Side-chain replacements in an antibody Fv against a Streptomyces lipoprotein

The target was a lipoprotein from Streptomyces, or possibly one domain of it: MTFPAFRTYVTSLLTAGSLTAAAVSLTGCGLLGPSYDVKLEVAGPGSADIVYSFSGDNSGKTAVGQKLPWTKAQNVGFGFNEVSVNHPEPGTTCRIYVDDKLKDEQTKPDAKGYLSCYASLKR

The starting Fv, numbered sequentially along each chain, was: VH: EVQLVESGGGLVQPGGSLRLSCAASGFTIDDYAMHWVRQAPGKGLEWVAYINPDRDFTYYADSVKGRFTISADTSKNTAYLQMNSLRAEDTAVYYCARQPTRYSIIIVYLDYWGQGTLVTVSS VL: DIQMTQSPSSLSASVGDRVTITCRASQSIIFGVAWYQQKPGKAPKLLIYSASTLESGVPSRFSGSRSGTDFTLTISSLQPEDFATYYCQQFNGASGVTFGQGTKVEIK

All structures and binding outcomes described here were predicted by computer, and none was measured.

The first variant carried light-chain F31->K in CDR-L1, where the phenylalanine had rested against target V51, S84, V85, N86 and Y114. The model suggested that this replacement left affinity higher than before, and the variant became the incumbent, the design on which further changes were made. The Fv shifted on the target, with the lysine still touching target V51 and now hydrogen-bonding to the backbone of S59. Light-chain I30 left target V51, while heavy-chain S104, I107 and D111 settled against target Y118, V51 and K112, respectively. The benefit may have come as much from this reseating of CDR-H3 as from the lysine's own bond.

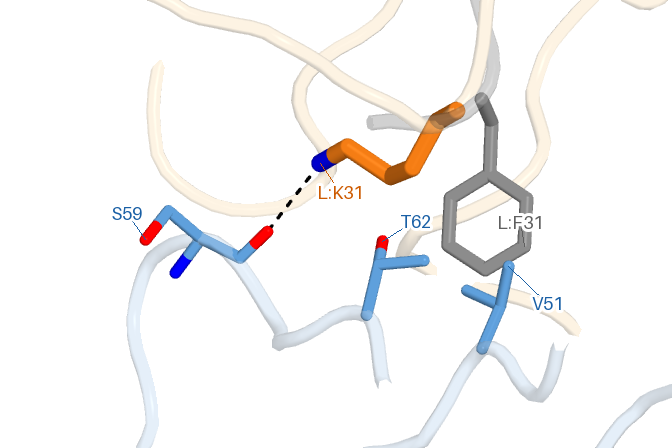
Light-chain F31->K, with the old side chain in gray laid onto the new pose, the new side chain in orange, and target V51, S59 and T62 in blue. These views use one predicted model apiece and draw its polar contacts as dashes; the text follows the consensus of the predictions, so the two can differ.

Light-chain A94->L changed a CDR-L3 alanine that had no stable contact with the target in the incumbent. The replacement improved predicted binding and was kept. The leucine's backbone hydrogen-bonded to that of target N58. Light-chain K31 also reached target G60 and K61, bonding to the glycine's backbone, although light-chain T53 lost a hydrogen bond to target N86. Since the leucine bonded through its backbone, its side chain probably helped by influencing how the loop lay.

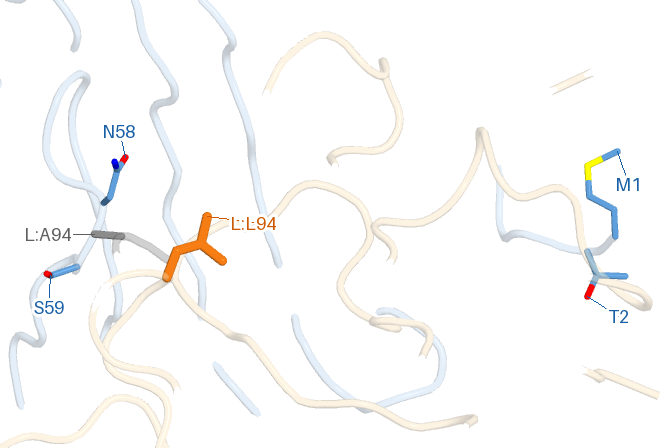
Light-chain A94->L with target M1, T2, N58 and S59.

Heavy-chain R55->M removed the charge from a CDR-H2 residue that had no persistent partner on the target. Introduced into the incumbent, it compromised the computed affinity and was dropped. The methionine found no partner either, so the contacts did not explain the loss.

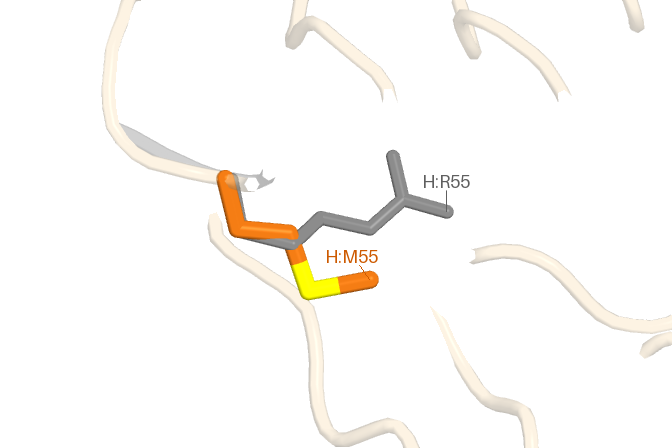
Heavy-chain R55->M, with no target residue near enough to be drawn.

Light-chain I30->V shortened a CDR-L1 side chain that only grazed target T62. With this replacement included, the Fv was predicted to underperform the incumbent, so isoleucine stayed. The valine made no lasting contact, and heavy-chain I106 came away from target S59. Even a marginal contact at the rim may have helped to hold the Fv in position.

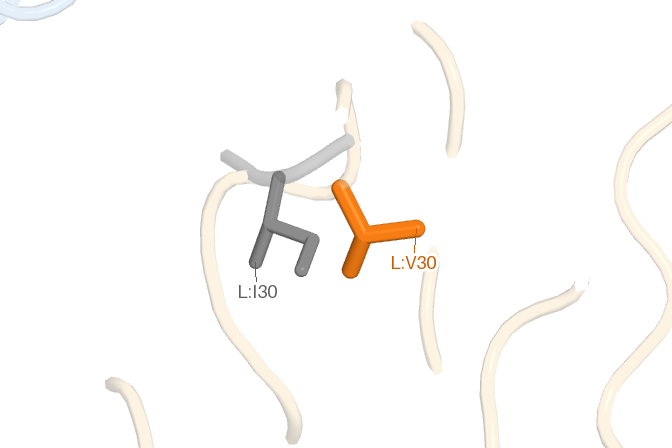
Light-chain I30->V, with the old binder laid onto the new pose and no target residue close enough to show.

Heavy-chain T101->L altered a CDR-H3 residue that lay against target Y114. The modelled interaction gained strength over the incumbent, and the leucine was carried forward. It touched the same tyrosine and acquired no new partner. A plausible reason is that a medium-sized, wholly nonpolar side chain covered the aromatic ring better than the short, partly polar threonine.

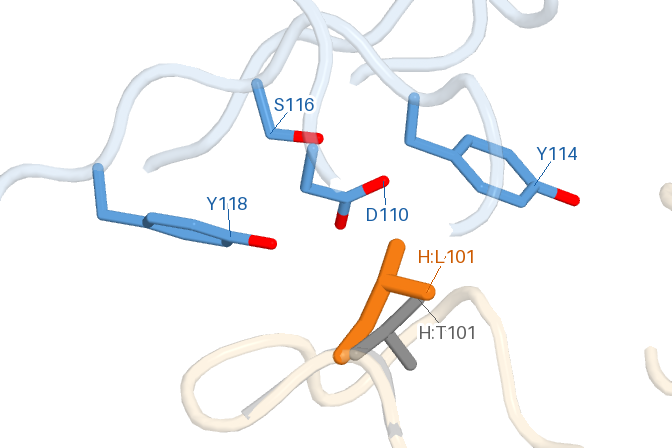
Heavy-chain T101->L with target D110, Y114, S116 and Y118.

Heavy-chain L101->Y then put an aromatic ring in place of that leucine beside target Y114. The model suggested that this left affinity far lower than before, and leucine was retained. The tyrosine touched target D110 and K112 as well as Y114, and hydrogen bonds appeared from heavy-chain D56 to target S120 and from light-chain S95 to target N58. However, heavy-chain D54 lost its salt bridge to target K122, and heavy-chain I105 and I106 parted from target N58 and S59, respectively. The ring was probably too bulky, winning local contacts at the expense of the wider fit.

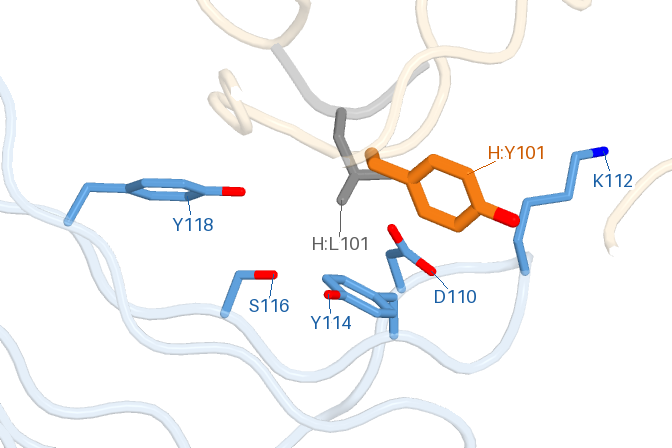
Heavy-chain L101->Y with target D110, K112, Y114, S116 and Y118.

Light-chain Y49->Q replaced a framework tyrosine that leaned on target K112 and Y114 and hydrogen-bonded to the K112 backbone. It had essentially no effect on predicted binding, and the incumbent stood. Glutamine preserved the hydrogen bond but not the packing. Target Y114 also lost touch with heavy-chain Y109 while gaining a hydrogen bond with light-chain S50, so the gains and losses may have roughly cancelled.

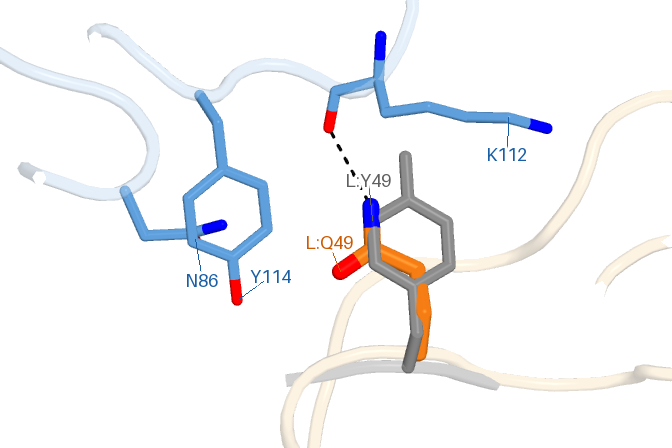
Light-chain Y49->Q with target N86, K112 and Y114, the old binder laid onto the new pose.

Heavy-chain Y103->P exchanged a CDR-H3 tyrosine that sat against target Y118. Once introduced, it severely compromised the expected affinity and was discarded. The variant could not be placed reliably on the target, so its contacts were unknown. Proline lacks both an aromatic ring and a backbone NH, and its restricted geometry may have distorted the loop.

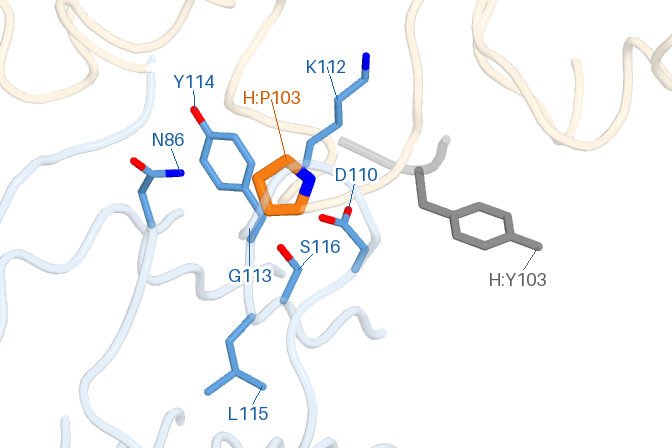
Heavy-chain Y103->P laid onto the earlier design's pose, with target residues including N86, K112, Y114 and S116.

Heavy-chain D56->R reversed the charge of a CDR-H2 aspartate that lay against target K122 and formed a salt bridge with it. With the arginine present, the Fv was predicted to fall far short of the incumbent, which kept its aspartate. No dependable structure of the complex emerged. The likely cause was that an attraction to the target lysine had become a repulsion.

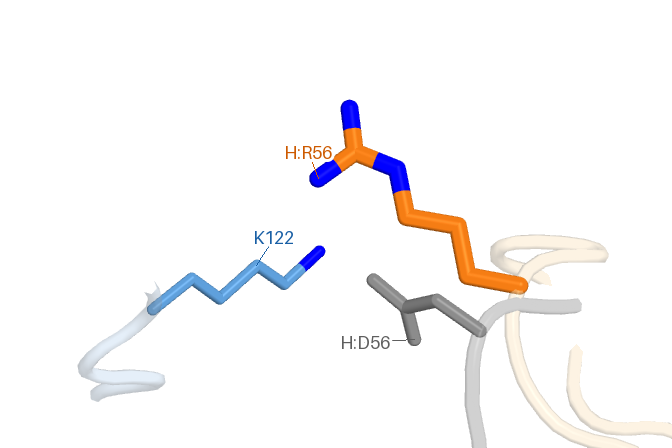
Heavy-chain D56->R with target K122.

The next variant combined heavy-chain L110->F in CDR-H3 with light-chain S95->A in CDR-L3. The leucine had no regular contact with the target, whereas the serine hydrogen-bonded to target S59. The computed interaction gained strength over the incumbent, and both replacements were adopted. The phenylalanine likewise stayed off the target. The alanine gave up the serine's bond but nestled against target N58 and S59, making a backbone-to-backbone hydrogen bond with N58. A closer fit of CDR-L3 or better internal support for CDR-H3 could have been responsible, but neither replacement was tested alone.

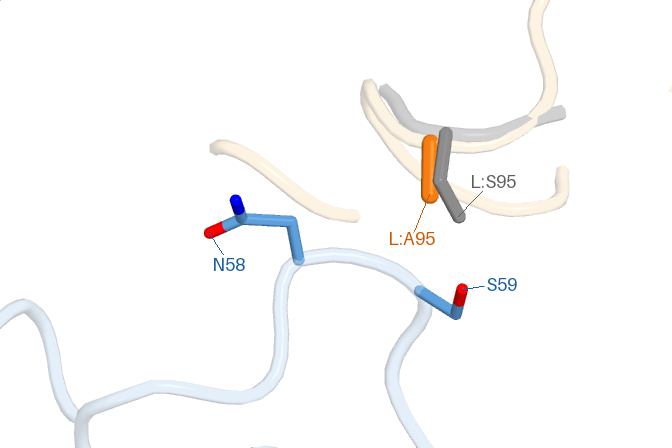
Light-chain S95->A with target N58 and S59.

Heavy-chain R55->M was tried again in this newer incumbent, where the arginine still had no stable target contact. The model suggested that it left affinity much lower than before, and arginine remained. Methionine again formed no lasting contact, leaving the result unexplained by the interface. The arginine might have shaped CDR-H2 or contributed through longer-range electrostatics.

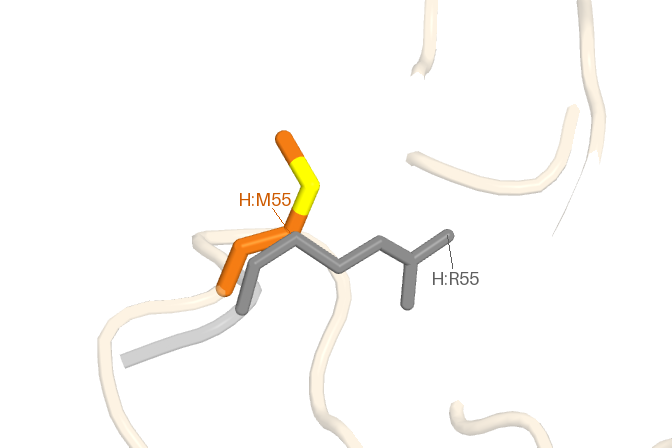
Heavy-chain R55->M in the newer design, with no target residue within drawing range.

Heavy-chain F57->L changed a CDR-H2 ring that rested on target F80. The replacement greatly weakened predicted binding and was not kept. Leucine still reached target F80, and heavy-chain Y59 gained packing and a hydrogen bond with target N58. Yet heavy-chain D56 no longer pressed against target K122, light-chain K31 left target V51, and light-chain A95 lost its backbone bond to target N58. The pairing of aromatic rings may have maintained an orientation on which both chains depended.

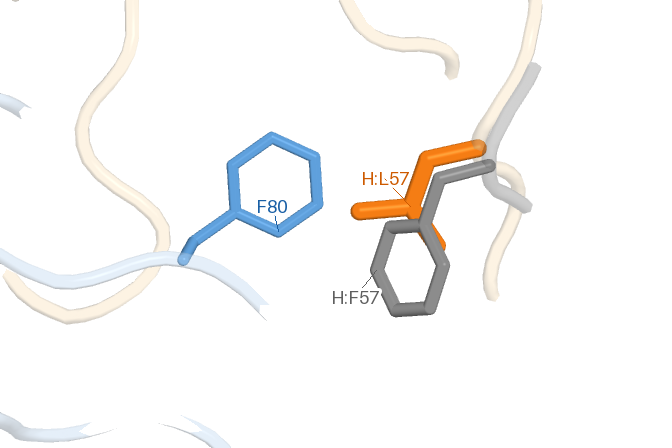
Heavy-chain F57->L with target F80.

Heavy-chain D56->V put a small nonpolar side chain in place of the aspartate paired with target K122. Introduced into the Fv, it gave a sharply reduced computed affinity, and the incumbent was unchanged. Valine held no consistent contact, and heavy-chain I106 and I107 drew away from target S59 and V51, respectively. Because a neutral residue fared badly here just as a positive one had, the salt bridge itself probably mattered.

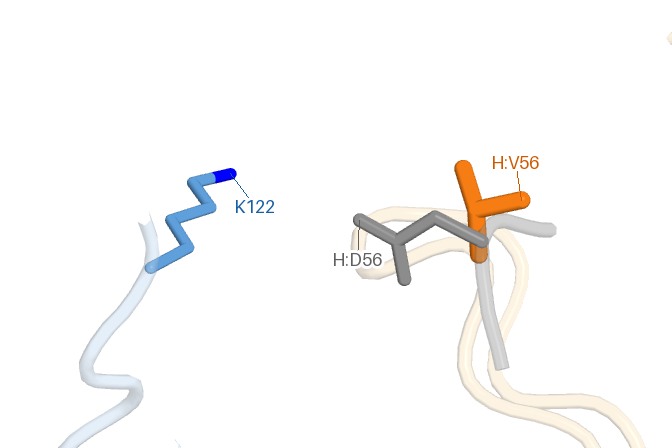
Heavy-chain D56->V with target K122.

Heavy-chain Y109->F removed the hydroxyl from a CDR-H3 tyrosine that touched target Y114. With this replacement included, the Fv was predicted to outbind the incumbent and took its place. The phenylalanine met both target K112 and Y114, and heavy-chain L101 also reached target K112, although heavy-chain I107 lost contact with target V51. Without the hydroxyl, the ring may have fitted more snugly against the hydrocarbon stem of the lysine.

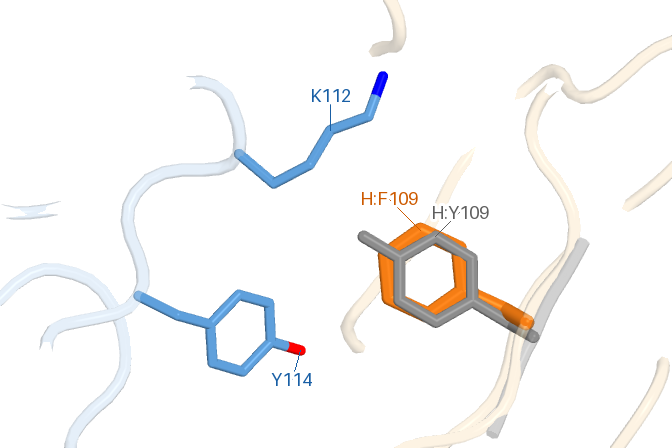
Heavy-chain Y109->F with target K112 and Y114.

That variant was the best overall, with a confidently modelled interface and predicted binding far better than that of the starting Fv. It carried heavy-chain T101->L, Y109->F and L110->F, together with light-chain F31->K, A94->L and S95->A.

Its sequence was: VH: EVQLVESGGGLVQPGGSLRLSCAASGFTIDDYAMHWVRQAPGKGLEWVAYINPDRDFTYYADSVKGRFTISADTSKNTAYLQMNSLRAEDTAVYYCARQPLRYSIIIVFFDYWGQGTLVTVSS VL: DIQMTQSPSSLSASVGDRVTITCRASQSIIKGVAWYQQKPGKAPKLLIYSASTLESGVPSRFSGSRSGTDFTLTISSLQPEDFATYYCQQFNGLAGVTFGQGTKVEIK

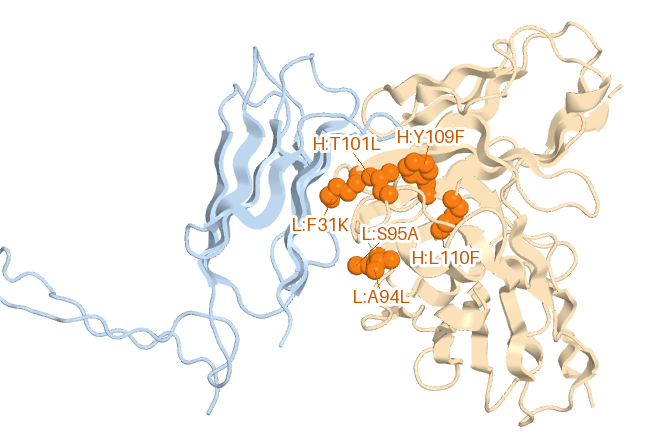
The whole final complex, with the target in pale blue, the Fv in pale orange, and the side chains that differ from the start as orange spheres.

Taken together, the predictions favored a largely hydrophobic CDR-H3 laid across the target's strands. Around target K112 and Y114, they preferred leucine at heavy-chain 101 and phenylalanine at heavy-chain 109, with the acidic heavy-chain D111 and light-chain E55 pairing with the lysine's charge. Heavy-chain Y103 covered target Y118, while heavy-chain S104 to I107, which were never varied, engaged a surface including target V51, F80 and E82. In CDR-H2, the predictions favored an aromatic ring at heavy-chain 57 for target F80 and an aspartate at heavy-chain 56, which joined heavy-chain D54 in holding target K122. The target loop from N58 to G60 was best met through hydrogen bonds to its backbone, made by a lysine at light-chain 31 and by the CDR-L3 backbone with leucine and alanine at light-chain 94 and 95.

The predictions argued against tyrosine at heavy-chain 101, proline at heavy-chain 103, loss of the negative charge at heavy-chain 56, and smaller side chains at heavy-chain 57 or light-chain 30. They also favored keeping heavy-chain R55, so a residue without a steady target contact was not necessarily free to change.